The target is a response regulator transcription factor from Lachnospiraceae: MVSTIGTRKNLSNYNRQQKNPLTEIREGDLYICLEHRLVMIREQEITLTVKEFDILALLIMNPKWVFTKEQIYQHVYGDVEIEVDNRVYGLIKNLRKKIEENPETPHYIETIRGVGYRFRT

The starting design is a 69-residue minibinder: MTKEERIEALEAELRRINDEIISVNDAHQAEMSREGADEALLEALDARMRELTAERKRTMSELRRVEAQ

Predicted structure:
């Protein structure tokens, strides 16, 4: 489902003319390069865990799409859904701490009440 | 309608539902931040969100079914 909604449309947008295209996205102070798994805030590299990066990449590659906690869980864990709410909540909390100016009033990663999370542009 | 046209129609419907989900969430947040929030309005927004979520689930299921044909 996620790939159908438009994940493929954003591949290589920034570097179409190069032999080894990079998928780079800039939103405000946030920069991400998918191929290098690189994230920066105000030009300072931010270290994310594998799962934190995978969530950010999922959200930013599909702006505006509201992903349910189950969809996020499936994306980063791949199979058996155990403690979906706690695990996804914890990953989102840690991600916000690393990329949001104020994690309590997040700008990039928005909670959609009763549904899930999306990337705000 | 071809398979591809049907897929495109279902994807357009999903985008429409997703946009409305965001709009309903925005309205709920705005009402919650008002002094003396209108409880009836909040309940209506919660009910609308449940309807949209159910509609999205059905539409996603139909899309998967069509894609598998």
């Amino acid at each position: 489902m996620v790939s159908t909604i438009g994940t493929r449309k954003n591949l290589s947008n920034y570097n179409r003319q190069q032999k080894n295209p990079l998928t780079e996205i800039r939103e405000g102070d946030l920069y991400i390069c998918l191929e290098h798994r690189l994230v920066m805030i105000r030009e300072q590299e931010i270290t994310l865990t594998v799962k934190e990066f995978d969530i950010l990449a999922l959200l930013i590659m599909n702006p505006k799409w509201v992903f349910t906690k189950e969809q996020i869980y499936q994306h980063v864990y791949g199979d058996v859904e155990i403690e979906v709410d706690n695990r996804v909540y914890g990953l989102i909390k840690n991600l916000r701490k690393k990329i949001e100016e104020n994690p309590e009033t997040p700008h990039y990663i928005e909670t959609i009440r009763g549904v899930g999370y999306r990337f705000r542009t | 309608m071809t398979k591809e046209e049907r897929i495109e129609a279902l994807e357009a419907e999903l985008r429409r539902i997703n946009d409305e989900i965001i709009s309903v969430n925005d309205a709920h947040q705005a009402e919650m931040s008002r002094e003396g929030a209108d409880e009836a309005l909040l309940e209506a927004l919660d009910a609308r969100m449940r309807e949209l979520t159910a509609e999205r689930k059905r539409t996603m299921s139909e899309l998967r079914r069509v894609e598998a044909q």

The binder lays two helices across a site built mainly from the target's loop at K64 to V66 and its strands and loop between E110 and R118. From helix 1, L14 and N18 lean on target W65, I21 on V115, and I22 on V66 and R118, while N18 and N25 hydrogen-bond to the target's backbone. From helix 2, D46 forms a salt bridge with target R113, M49 meets V115, and R56 reaches W65, V66 and Q71.

All structures and outcomes here come from computation, and none has been measured at the bench. Each step mutates the reference, meaning the best binder design so far, and is compared with it.

Step 1 combines E11F and N25I on helix 1. E11 grazes target T4, while N25 rests against I112 and hydrogen-bonds to the backbone of R113. The variant ranks lower and is dropped. It cannot be placed reliably on the target. Isoleucine's inability to make that hydrogen bond is a plausible cause, though either mutation could be responsible.

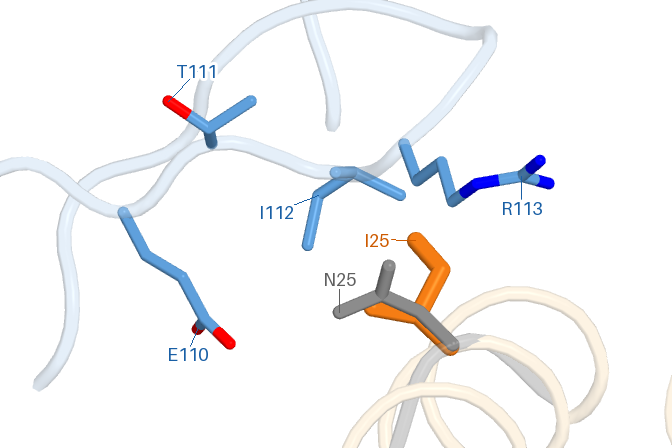
N25I laid onto the earlier design's pose, with the old side chain gray, the new one orange, and target E110, T111, I112 and R113 blue. Here and below, any dashes link polar atoms that lie close in one sampled model; the text follows the consensus of the predictions, so the two can differ.

Step 2 is H28W, further along helix 1, where the histidine lies against target R113. This scores above the reference and replaces it. The tryptophan keeps the same partner, and the binder shifts on the target. A broad indole probably offers the flat guanidinium of arginine a better surface, although the shift may contribute too.

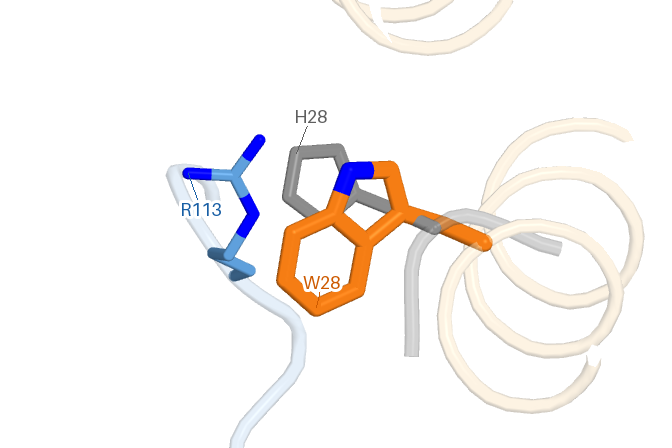
H28W beside target R113.

In step 3, Q29G removes a helix 1 side chain that only brushes target E110 and T111. The ranking hardly moves, and Q29 stays. Glycine makes no lasting contact, which suggests that those light touches are worth little.

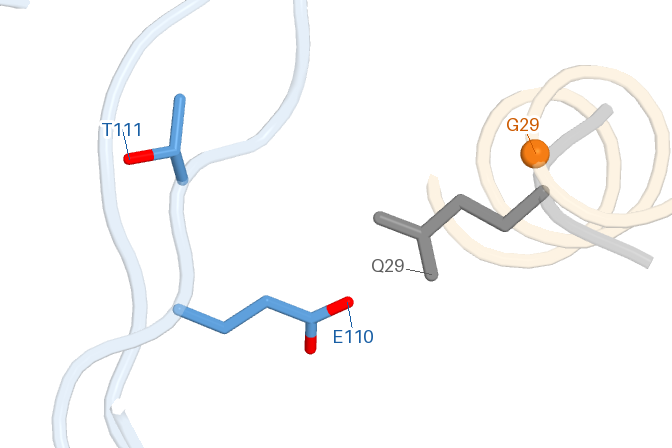
Q29G with target E110 and T111.

Step 4 makes I21Q in the middle of helix 1, where the isoleucine now only skims target V66, I112 and V115. The design ranks higher, so Q21 joins W28 in the reference. Glutamine settles against V115 without any evident new hydrogen bond. Its longer, unbranched side chain may simply reach the valine more comfortably.

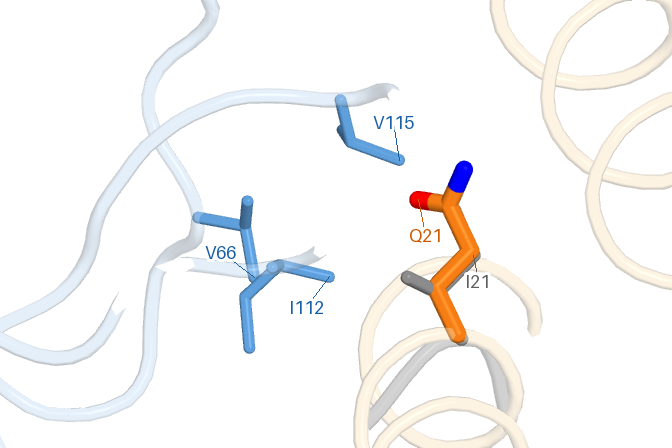
I21Q among target V66, I112 and V115.

Step 5, E43R, reverses the charge of a helix 2 residue that has no regular partner on the target. It scores level with the reference and is not kept. Arginine finds no partner either, so the charge here seems to matter little.

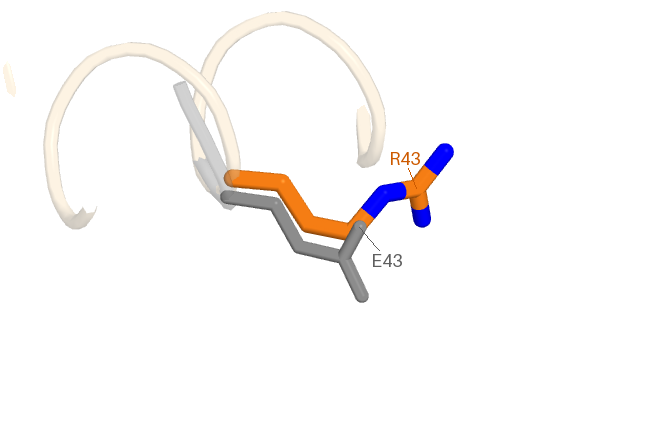
E43R, with no target residue near enough to draw.

Step 6 reverses another charge on helix 2 with R56E. The arginine lies along target W65 and hydrogen-bonds to the backbone of V66. The variant scores far below the reference, and R56 stays. No dependable binding arrangement emerges. Glutamate cannot donate a hydrogen bond, and its negative charge would probably sit badly near a backbone carbonyl.

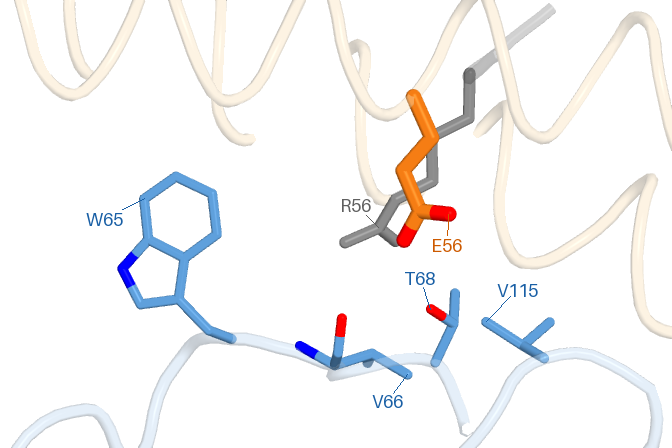
R56E with target W65, V66, T68 and V115.

Step 7 trims a leucine late in helix 2, L63A, at a position with no persistent target contact. The rank is essentially unchanged, and the reference stands. Alanine also stays clear of the target. Elsewhere, binder R56 loses its contact with target W65, apparently at little cost.

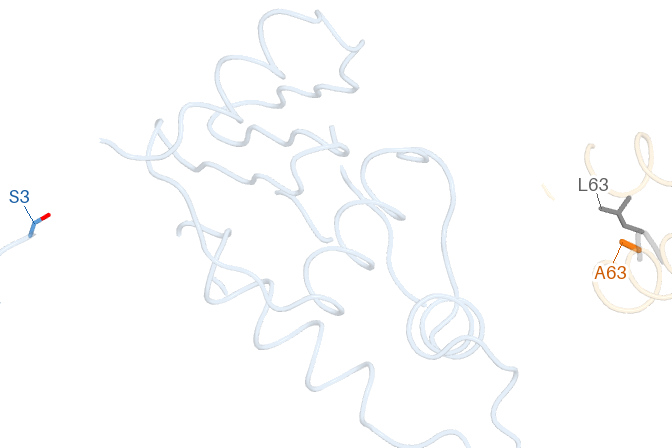
L63A with target S3.

Step 8 pairs E11I with N18L on helix 1. E11 has no stable partner in this reference, whereas N18 hydrogen-bonds to the backbone of target K64 and V66 and nestles against W65 and V66. The pair ranks far lower and is discarded. Its position on the target is uncertain. I suspect N18L, since leucine is about the size of asparagine but would leave those backbone groups unsatisfied; the step does not separate the two mutations, however.

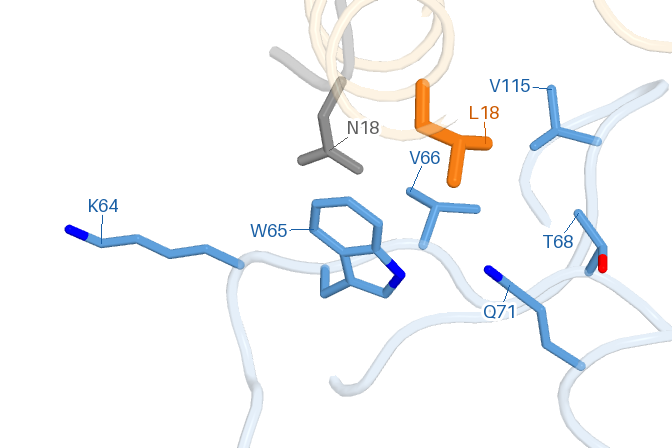
N18L with nearby target residues, including K64, W65 and V66.

Step 9 brings M49Q and E67H to helix 2. M49 sits against target V115, and E67, near the C terminus, holds nothing on the target. Together they score above the reference, and both are carried forward. Q49 preserves the V115 contact and adds a hydrogen bond to the backbone of target R113, while H67 remains unengaged. That makes M49Q the likelier contributor, though it is not tested alone.

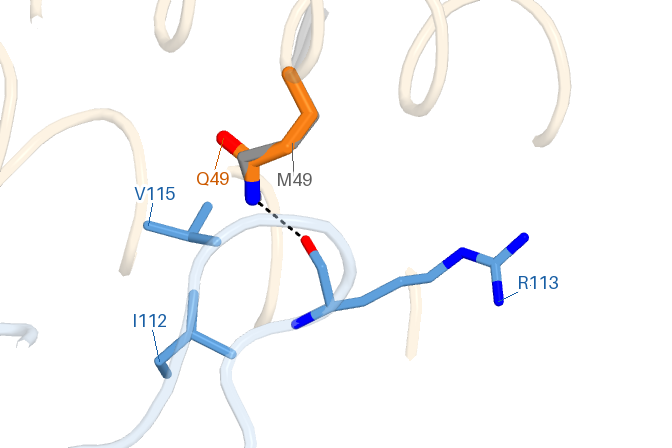
M49Q with target I112, R113 and V115.

Step 10 is R15E, at a helix 1 arginine in glancing contact with target I5 and W65. It ranks alongside the reference, which keeps R15. The glutamate forms a salt bridge with target K64 and leans on W65, so the contacts alone do not explain the lack of gain. An ion pair at the rim may only just repay the cost of shedding water.

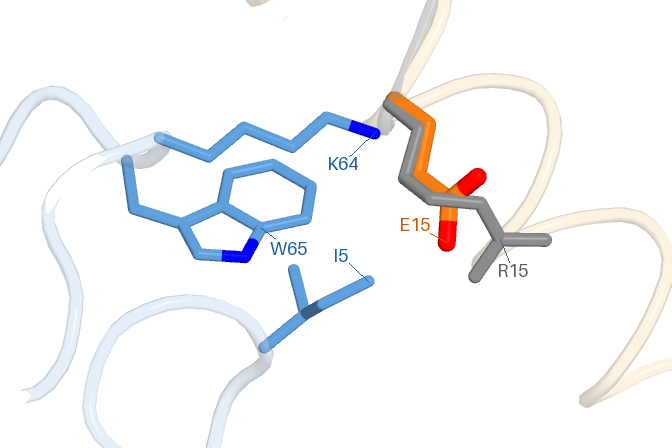
R15E with target I5, K64 and W65.

Step 11 tries R56I, again replacing the arginine that meets target W65 and the backbone of V66. The result ranks far lower and is set aside. The prediction settles on no convincing complex. A short, branched hydrocarbon probably suits this partly polar spot poorly, as it has nothing to offer the backbone or the surrounding water.

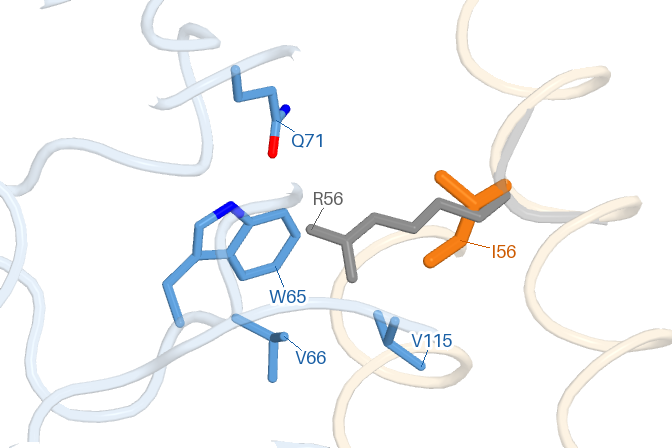
R56I laid onto the earlier design's pose, with target W65, V66, Q71 and V115.

Step 12 changes the far end of helix 1 with Q29Y and S33A. Q29 lightly touches target T111, and S33 has no consistent contact. The variant scores below the reference, so neither is kept. The tyrosine now lies against target R113, and the alanine makes no contact. Binder W28, D46 and Q49 already engage that arginine, so another ring may disturb their arrangement, though this step alone cannot assign the loss.

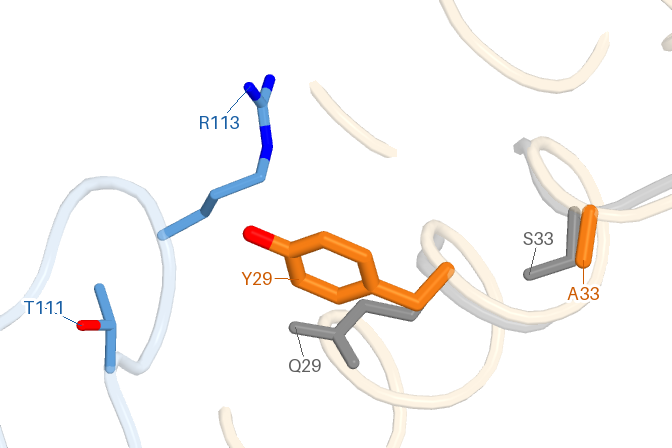
Q29Y and S33A with target T111 and R113.

In step 13, N18Q and Q21F alter the middle of helix 1. N18 holds the backbone of target K64 and V66 and touches W65, while Q21 rests on V115. This design falls far below the reference and goes no further. It has no trustworthy placement from which to read contacts. An extra methylene could put the amide at 18 out of register, the phenyl ring at 21 could be too bulky, or both.

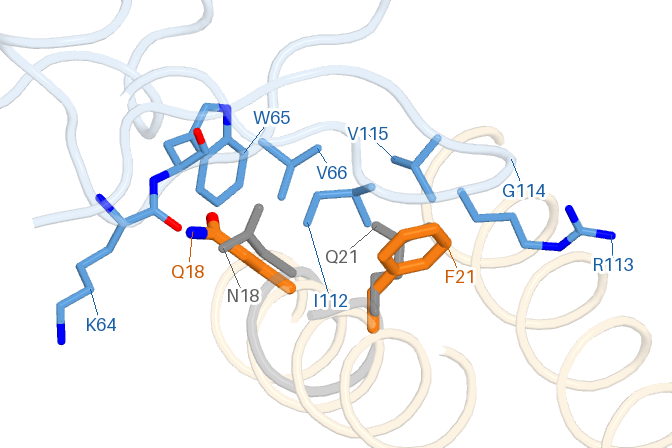
N18Q and Q21F laid onto the earlier design's pose, with target K64 to V66 and I112 to V115.

Step 14 puts one mutation in each helix, N25S and T53V. N25 contacts target I112 and hydrogen-bonds to the backbone of R113; T53 just reaches G114 and V115. The two designs score about equally, and the reference is retained. Serine reproduces both of asparagine's interactions, valine keeps threonine's light touch, and binder Q49 gains contact with target G114. Both substitutions seem to preserve what matters, a hydrogen bond in one case and size in the other.

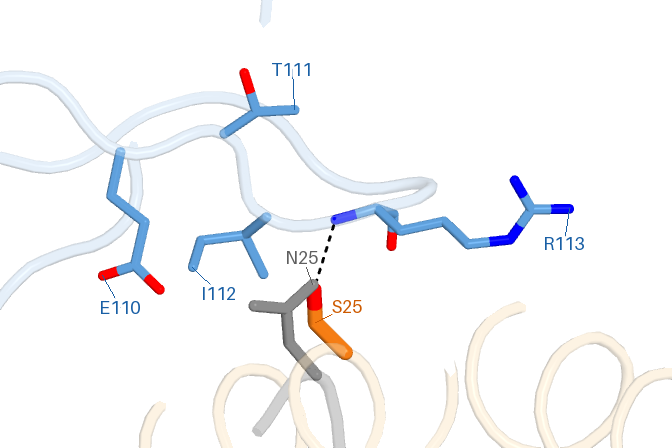
N25S with target E110, T111, I112 and R113.

Step 15 takes N25S alone, at the same asparagine beside target I112 and R113. It too ranks even with the reference, so N25 remains. Serine again touches I112 and bonds to the R113 backbone, suggesting that a small polar side chain is enough. Comparison with step 14 also implies that T53V is close to neutral.

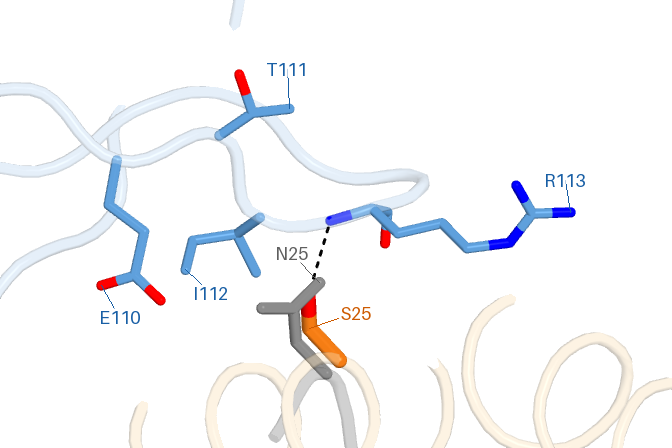
N25S as a single mutation, with target E110 to R113.

Step 16 combines E11R on helix 1 with T53F on helix 2. E11 now rests against target I5, and T53 skirts G114 and V115. The combination ranks far lower and is rejected, with no well-defined complex to inspect. Phenylalanine may not fit where threonine and valine do, but the charge reversal beside I5 could also be to blame.

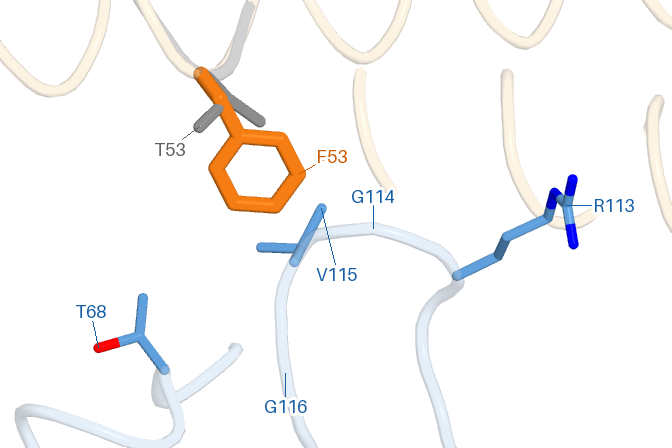
T53F laid onto the earlier design's pose, with target T68 and R113 to G116.

Step 17 is R56Q, at the arginine that lies on target W65 and bonds to the V66 backbone. It scores on a par with the reference and is not adopted. Glutamine gives up both interactions and merely grazes target T68, so the arginine's contacts appear dispensable. The losses with glutamate and isoleucine therefore more likely reflect what they introduce: a negative charge, or a branched, nonpolar group.

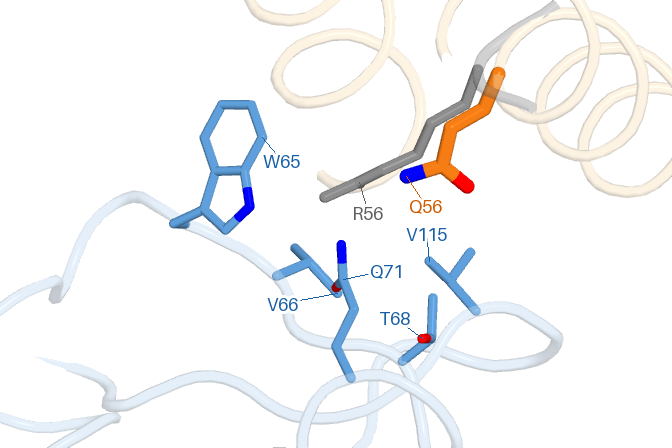
R56Q with target W65, V66, T68, Q71 and V115.

Step 18 makes Q29Y by itself, replacing the glutamine that brushes target T111. It scores far below the reference, and Q29 is kept. Tyrosine again lies against target R113, so the added contact evidently does not help, perhaps because it competes with that arginine's other partners. The milder loss in step 12 suggests that S33A softens the damage, for reasons the contacts do not reveal.

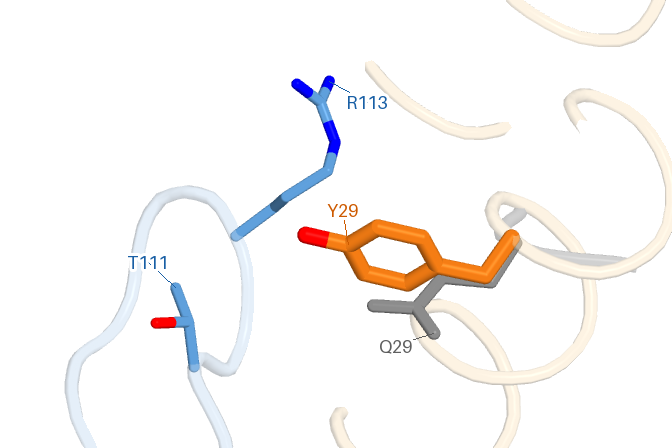
Q29Y with target T111 and R113.

The best design carries I21Q, H28W, M49Q and E67H, ranks far above the start, and has a confidently predicted interface: MTKEERIEALEAELRRINDEQISVNDAWQAEMSREGADEALLEALDARQRELTAERKRTMSELRRVHAQ

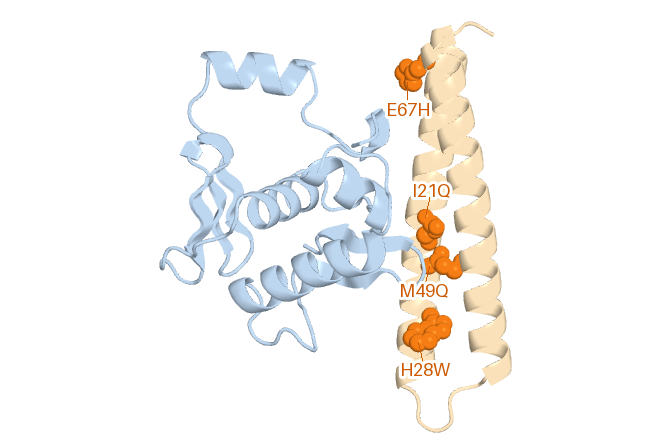
The whole final complex, with the target pale blue, the binder pale orange, and side chains that differ from the start as orange spheres.

Against this target, the predictions favor a binder that meets loop backbone with polar side chains while covering the nonpolar residues alongside. At the target's K64 to V66 loop, that means asparagine at binder position 18, although its replacements are only seen alongside other mutations. At the backbone of target R113, it means asparagine or serine at 25 and probably glutamine at 49. Glutamine is also preferred to isoleucine at 21, against target V115, and tryptophan to histidine at 28, against R113. Binder L14 and I22 supply nonpolar contact and D46 a salt bridge, though none of these is varied. Position 56 accepts arginine or glutamine, both flexible hydrogen-bond donors, and 53 accepts a compact threonine or valine.

The predictions disfavor glutamate or isoleucine at binder position 56 and tyrosine at 29. With less certainty, because the evidence comes from paired mutations, they also argue against replacing N18 or E11, against isoleucine at 25, and against phenylalanine at 21 or 53. Peripheral changes at 15, 43 and 63 bring no predicted gain, even when they add a salt bridge.